The target is the protein TusB from Vibrio.

Target sequence: MLHIVQTAQALSEVSDAYQEGDQVLLVEDSVYVSHAQHPMFTILKPMDVSVLKEDALARGIFNRVSPSLCVVDFAGFVELTATHPTSLTWN

Starting binder, a 70-residue minibinder: QNVKRINQRVPVKDKKLRREIAEETADQFREALEAFLEEKRKEGYKNLGFTVELEEKPDYITIHVVYVVN

Modelled complex:
């Protein structure tokens, strides 16, 4: 399953629902969590997490995205939705 | 019949700038989908298509992306 996460506040529920083989994509305001100093950053560690480049750029934090996370553009976003049979959006 | 959906929001406060960014983002999705579906056509998929539409809300614009690969 692909988890498309729009807010940091949703990450605890995403973590509870996350299963092996799932992927997480941080979009919109949730991209702030991609900074290693963010209070919720450690919640990402057991999950396969990507960050939408365009949302990180729009918020001025792209250069602060942890190198431990994958970065995808809009083409990568399309590919993620194609890879998984289902996706769920969290906010 | 694999219909896929992406909803991307543009919450910029200024209405004119919000519209410009949403239209630019929609064009970037169209370009990404054109390239992606061309690769799928080369792989032998035959039922291919997409739409990218804007929906204006009071505080943001939603970009609705729908595509099919069969």
């Amino acid at each position: 399953m692909l988890h498309i996460v729009q807010t940091a506040q949703a990450l605890s529920e995403v973590s509870d629902a996350y299963q092996e083989g799932d992927q997480v994509l941080l979009v919109e305001d949730s991209v702030y969590v991609s900074h290693a100093q963010h209070p919720m950053f450690t919640i990402l560690k057991p999950m396969d997490v990507s960050v939408l480049k365009e949302d990180a750029l729009a918020r001025g934090i792209f250069n602060r995205v942890s190198p431990s996370l994958c970065v995808v553009d809009f083409a990568g976003f399309v590919e993620l939705t194609a890879t998984h049979p289902t996706s769920l959006t969290w906010n | 019949q694999n219909v896929k959906r992406i909803n991307q929001r543009v919450p910029v406060k200024d209405k004119k700038l919000r519209r410009e960014i949403a239209e630019e983002t929609a064009d970037q999705f169209r370009e990404a989908l054109e390239a992606f579906l061309e690769e799928k056509r080369k792989e032998g998929y035959k039922n291919l298509g997409f739409t990218v539409e804007l929906e204006e809300k009071p505080d943001y614009i939603t970009i609705h992306v729908v595509y099919v690969v069969n």

All structures and outcomes below are computed predictions about the interface, and none is measured.

## Step 1: K4L/Q28E

Is the K4L/Q28E variant likely to gain or lose affinity for the target?

Result: It is likely to lose affinity. On the binder's first strand, K4 hydrogen-bonds to the backbone of target T81, H84 and P85. Leucine cannot make these bonds and only rests against T81. On the binder's first helix, E28 still touches target F74 but brings a negative charge near target E54. Either change could be costly, and the starting design remains the reference.

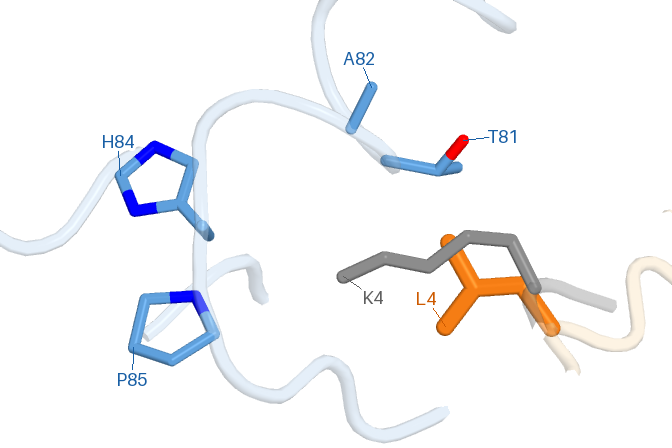
K4L near target T81, A82, H84 and P85, with the old side chain gray, the new one orange and target residues blue. These views use one predicted model apiece and draw its polar contacts as dashes; a bond that most other predictions lack is treated as absent in the text.

## Step 2: P11F

Is the binder predicted to bind worse than the reference after P11F?

Result: No, it is predicted to bind better. This loop proline has no lasting contact with the target, and phenylalanine only grazes target E28, so the contacts do not explain the gain. P11F enters the reference.

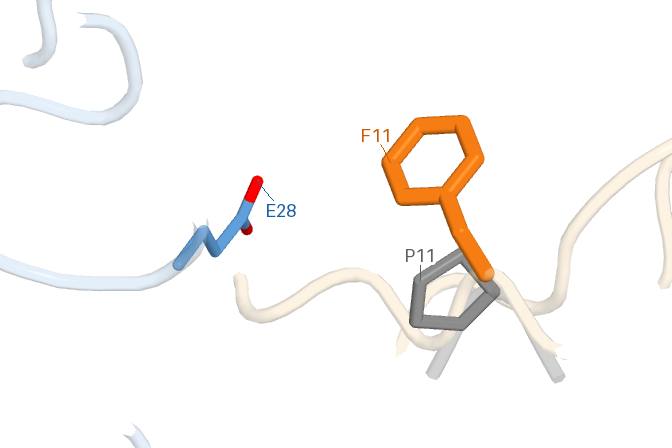
P11F beside target E28.

## Step 3: Q8L

Which direction does predicted binding move with Q8L?

Result: Downward. Q8, on the binder's first strand, hydrogen-bonds to target D55 and lies against target F77. Leucine keeps F77 and adds target V27, but offers the aspartate no partner. The extra nonpolar contact apparently does not make up for that, and the change is dropped.

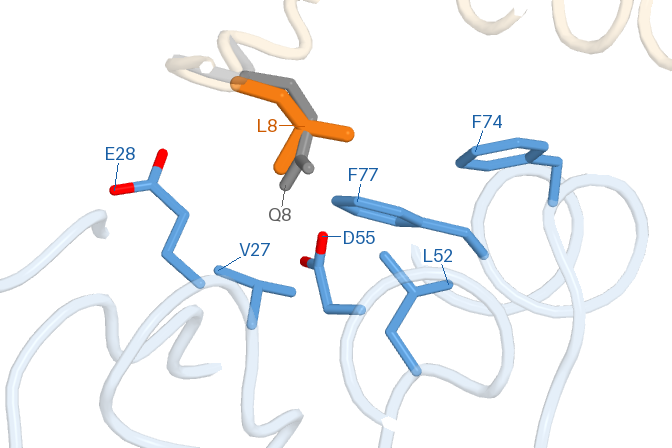
Q8L among target V27, E28, L52, D55, F74 and F77.

## Step 4: I6V/L33A/F36H

Should I6V/L33A/F36H be expected to raise or lower affinity?

Result: It is expected to lower affinity greatly. In the reference, the binder's strand residue I6 and helix residues L33 and F36 all meet target V78, with I6 also covering target F77 and T81, and F36 target E79 and A82. The variant has no reliably placed complex. Shrinking these side chains or making them polar plausibly undermines a shared hydrophobic patch, though no single change can be blamed. The reference stands.

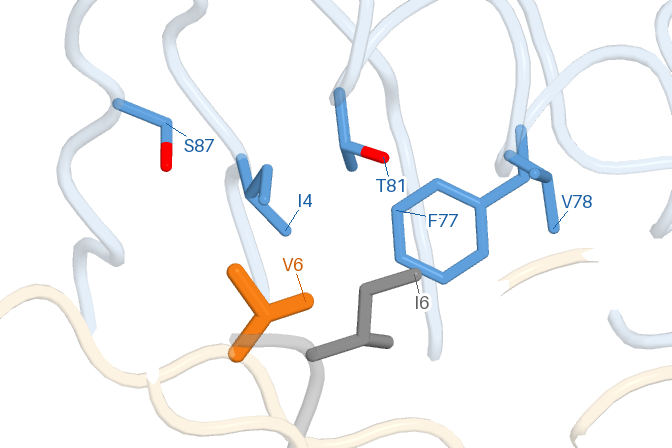
I6V with target I4, F77, V78, T81 and S87.

## Step 5: I6L

Does I6L make this a worse binder than the reference in the prediction?

Result: No, predicted binding is about the same. Leucine retains target F77 and T81 while losing V78, and the binder's N7 gains a hydrogen bond to target Q6. The position seems to tolerate a different shape of equally large hydrophobic side chain. The reference keeps isoleucine.

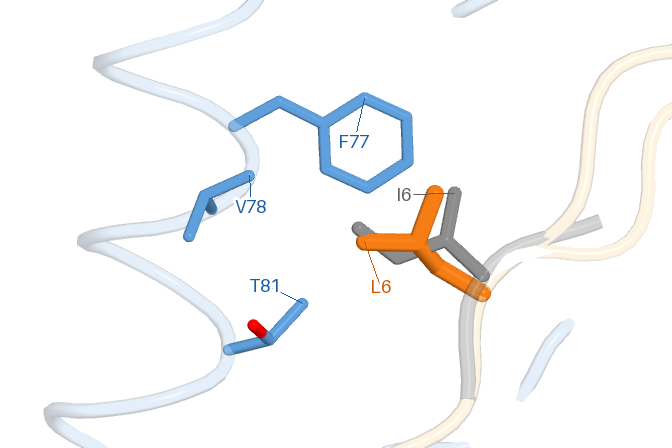
I6L against target F77, V78 and T81.

## Step 6: I6N

Which way does modelled binding go with I6N?

Result: Steeply downward. The prediction cannot settle on a binding arrangement. Asparagine is close to leucine in size, but its amide needs hydrogen-bond partners that target F77 and V78 are poorly suited to supply. Together with step 5, this suggests that nonpolar character matters here. I6 stays.

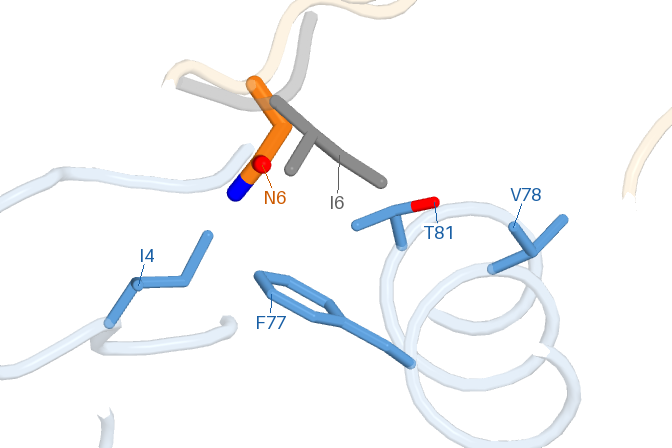
I6N near target I4, F77, V78 and T81, with the variant laid onto the earlier design's pose.

## Step 7: F29M/F36T

Is F29M/F36T likely to gain or lose affinity?

Result: It is likely to lose a great deal. Both phenylalanines project from the binder's first helix. F29 touches target F74 and F77, whereas methionine reaches only F74. F36 spans target V78, E79 and A82, whereas threonine reaches only V78. Thinner coverage of the target helix is a likely cause, although the two contributions cannot be separated. Neither change is kept.

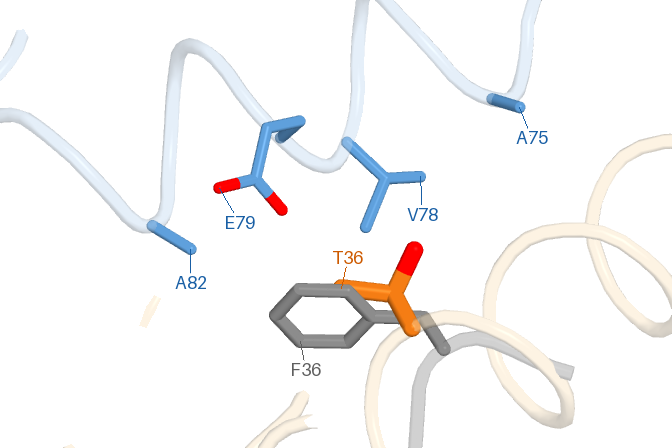
F36T facing target A75, V78, E79 and A82.

## Step 8: Y67F

Is modelled binding worse after Y67F than in the reference?

Result: No, it is about the same. Y67, on the binder's third strand, touches target V78 and hydrogen-bonds to target T81 and the backbone of V78 and A82. Phenylalanine lacks the hydroxyl but lies against those same residues. The binder's K4 also loses its bond to the T81 backbone. The ring appears sufficient, but with no gain, tyrosine stays.

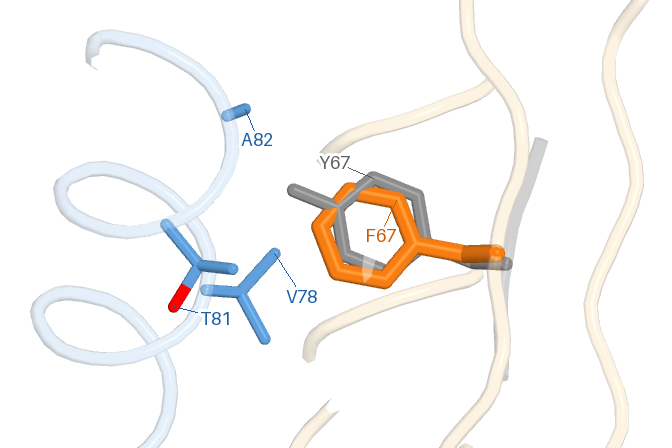
Y67F alongside target V78, T81 and A82.

## Step 9: Y67V

In which direction does Y67V move predicted binding?

Result: Far downward. No dependable model of the complex emerges. Since phenylalanine is tolerated, the missing hydroxyl is an unlikely explanation. Valine is probably too short to fill the space that a ring occupies beside target V78, T81 and A82. The reference is unchanged.

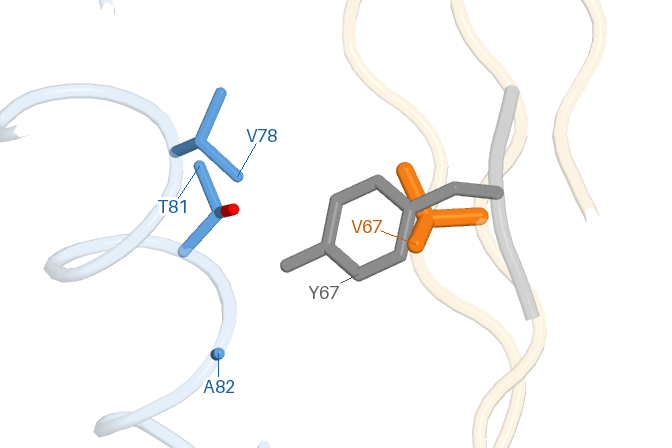
Y67V with target V78, T81 and A82.

## Step 10: Q8K/F29I/A32W

Is affinity likely to rise or fall with Q8K/F29I/A32W?

Result: It is likely to fall sharply. The binder's K8 forms salt bridges with target E28 and D55, but the whole binder shifts. On its first helix, position 29 trades target F74 and F77 for A75 and V78, while position 32 moves from target A75 to E79 and A82. Binder K4 and R9 lose some of their hydrogen bonding. Bulky tryptophan may force the displacement, though it is not tested alone. The variant is set aside.

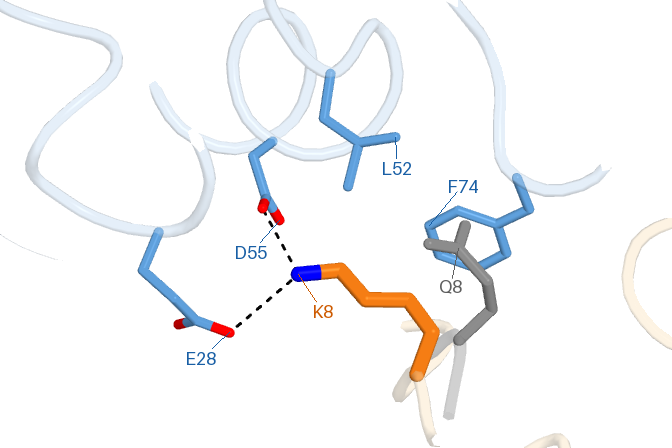
Q8K near target E28, L52, D55 and F74, with the old binder laid onto the new pose.

## Step 11: R9D/L33E

Is the binder expected to fare worse than the reference with R9D/L33E?

Result: Yes, it is predicted to bind far worse. R9, on the binder's first strand, forms a salt bridge with target E28 and a hydrogen bond with target Q6. Aspartate keeps the backbone bond to E28 but sets like charges side by side. Meanwhile, the binder's E33 puts a carboxylate against nonpolar target V78. Both look unfavorable, and neither is carried forward.

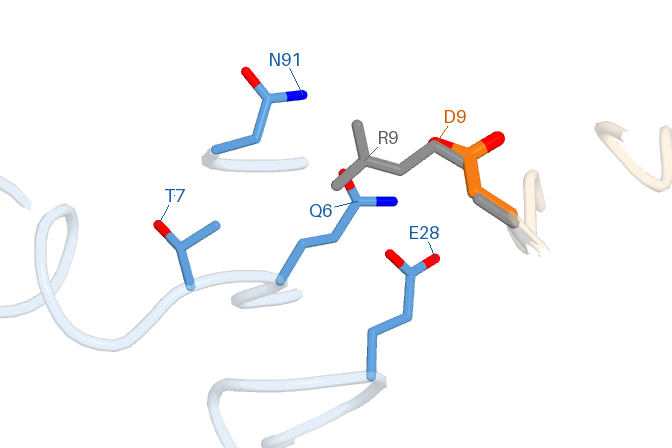
R9D among target Q6, T7, E28 and N91.

## Step 12: I6Y/R9K/F36L

Where does predicted binding go with I6Y/R9K/F36L?

Result: A long way down. The binder's Y6 reaches target I4 and hydrogen-bonds to target S87, but gives up V78. Its K9 preserves the salt bridge with target E28 without the bonds to Q6 and the E28 backbone. Its L36 no longer touches target E79, and its Y67 loses hold of V78. Keeping the charge and broadly hydrophobic character evidently does not guarantee a fit. The reference remains.

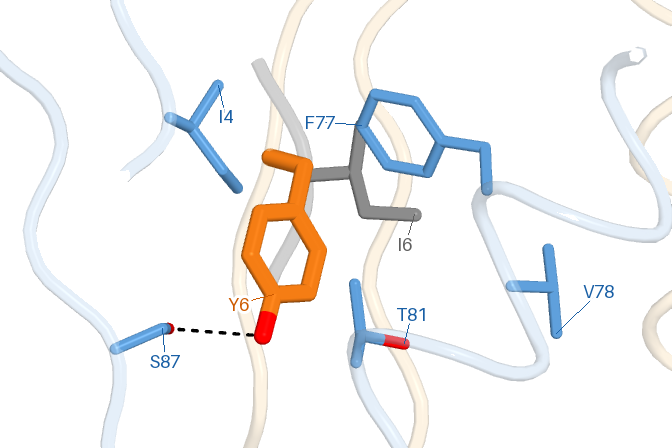
I6Y surrounded by target I4, F77, V78, T81 and S87.

## Step 13: R5L/R9Y/F11W

Is the R5L/R9Y/F11W variant likely to gain or lose affinity?

Result: It is likely to lose affinity. The binder's strand residue 5 gives up only a faint contact with target S87, and W11 merely brushes target N91. Binder Y9 lies along target Q6, T89 and N91, abandoning the salt bridge with E28. New hydrogen bonds to T89 appear, but binder I6 leaves target F77. The lost charge pair may contribute to the decline, and all three changes are dropped.

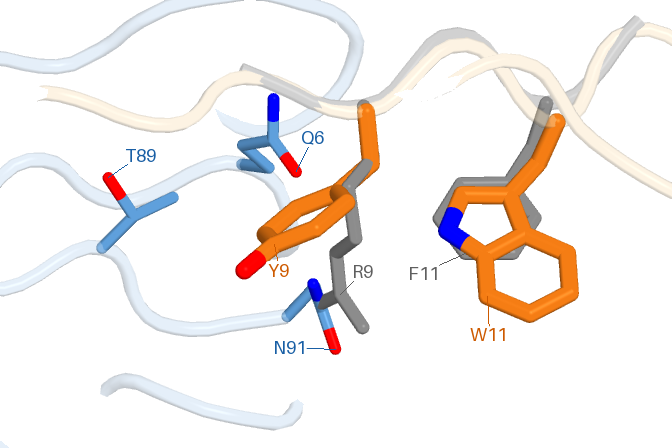
R9Y and F11W near target Q6, T89 and N91, with the old binder laid onto the new pose.

## Step 14: Q8Y/V12E/V69F

Does Q8Y/V12E/V69F leave the binder worse than the reference in the model?

Result: No, predicted binding is about level. The binder's Y8 contacts target V27 and F77 and, unlike leucine, hydrogen-bonds to target D55 and E28. Loop position 12 stays clear of the target, while F69 on the third strand reaches target A82. Binder K4, however, loses its bonds to target T81 and P85. Gains and losses may cancel, and the reference is retained.

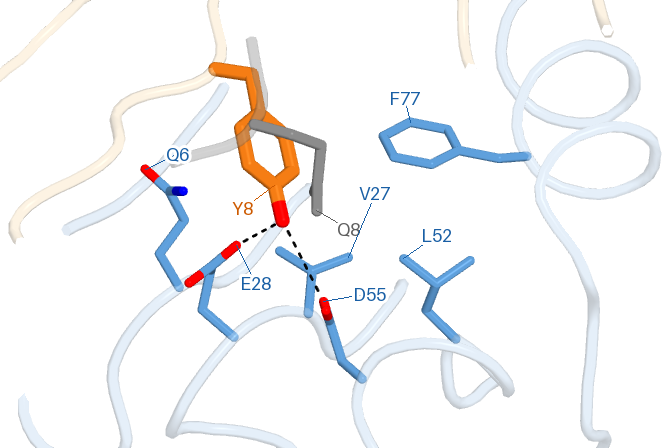
Q8Y among target Q6, V27, E28, L52, D55 and F77.

## Step 15: N7T/T25I/E39R

Which direction does computed binding move with N7T/T25I/E39R?

Result: Upward. On the binder's first helix, E39 has no stable target contact, whereas arginine forms a salt bridge with target E79. Isoleucine at 25 offers target F74 a more hydrophobic partner than threonine. On the strand, T7 exchanges a backbone bond to target Q6 for light contact with Q6 and T89. Binder Q8 loses its bond to target D55, so that bond is not indispensable. The helix changes plausibly drive the gain, but neither is isolated. All three enter the reference.

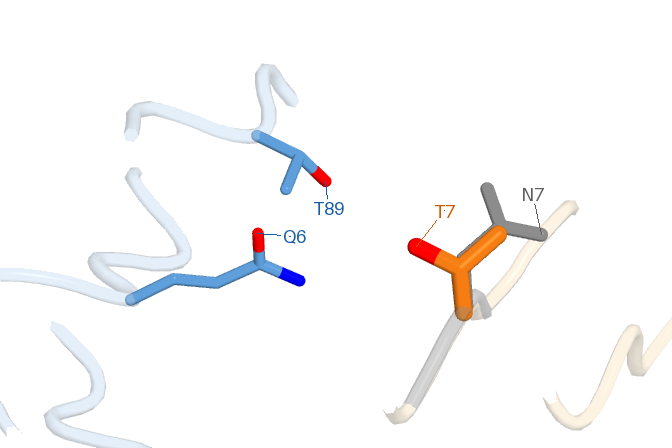
N7T next to target Q6 and T89.

## Step 16: R9D/F36Y

Is R9D/F36Y likely to strengthen or weaken binding?

Result: It is likely to weaken binding greatly. The binder's Y36 preserves the contacts with target V78, E79 and A82, although its I6 slips off V78. Binder D9 again replaces the salt bridge to target E28 with like charges. The parallel with step 11 points toward R9D, without clearing tyrosine. Neither change is adopted.

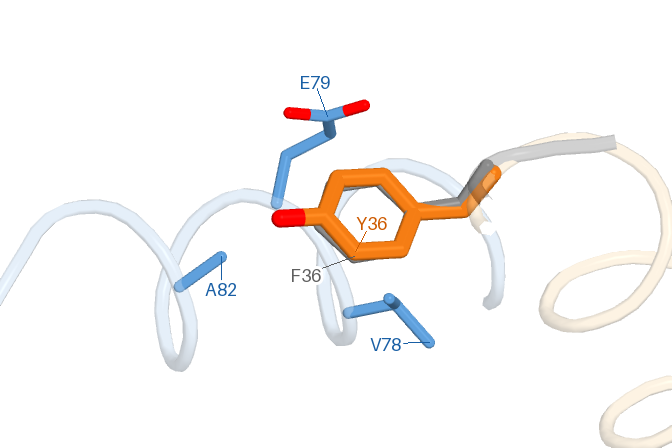
F36Y against target V78, E79 and A82.

## Step 17: Q8K/A32V

Is predicted binding worse with Q8K/A32V than in the reference?

Result: No, it is better. The binder's position 8 exchanges contact with target F77 for a salt bridge with D55. Valine extends position 32 from target A75 to F74 and V78, although binder F29 loses F77. Charge pairing and modestly fuller packing may both help. Q8K also appears in step 10, which suggests that the loss there depends on its companions. Both changes are kept.

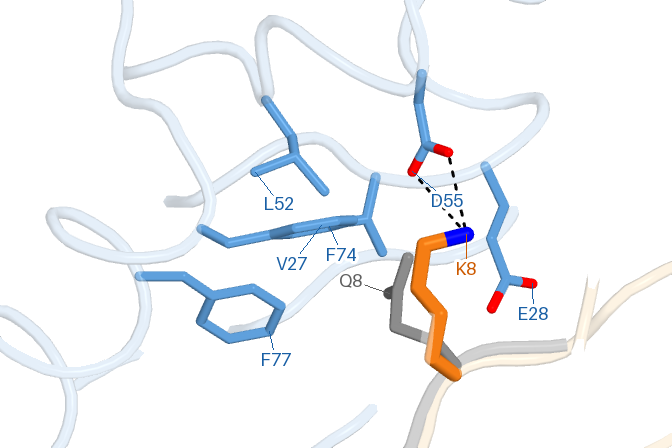
Q8K among target V27, E28, L52, D55, F74 and F77.

## What the predictions favor

The best design carries N7T/Q8K/P11F/T25I/A32V/E39R. It is predicted to bind far better than the start, with a confidently modelled interface.

Final sequence: QNVKRITKRVFVKDKKLRREIAEEIADQFREVLEAFLERKRKEGYKNLGFTVELEEKPDYITIHVVYVVN

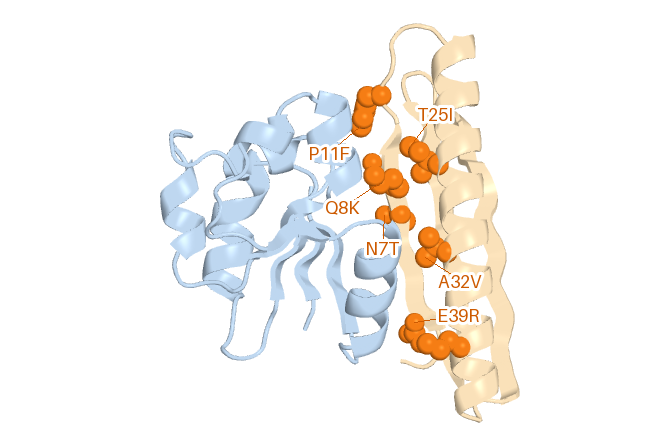
The final complex, with the target pale blue, the binder pale orange and side chains that differ from the start as orange spheres.

The predictions favor close hydrophobic coverage of the target helix from F74 to A82. Binder I6, I25, F29, V32, L33, F36 and Y67 provide it. The clearest evidence comes from single changes: position 6 accepts isoleucine or leucine, and position 67 accepts either tyrosine or phenylalanine. Phenylalanine is also favored at loop position 11, for reasons the contacts leave unclear.

Around this patch, the predictions favor positive side chains facing the target's acids: binder K8 with D55, R9 with E28 and R39 with E79. Binder K4 adds hydrogen bonds to the target backbone. Support for these choices comes mostly from combined changes.

The changes to avoid are asparagine at binder position 6, valine at 67 and leucine at 8. Less certainly, the predictions also disfavor acids at 9, 28 or 33, tryptophan at 32, and replacing F29 or F36.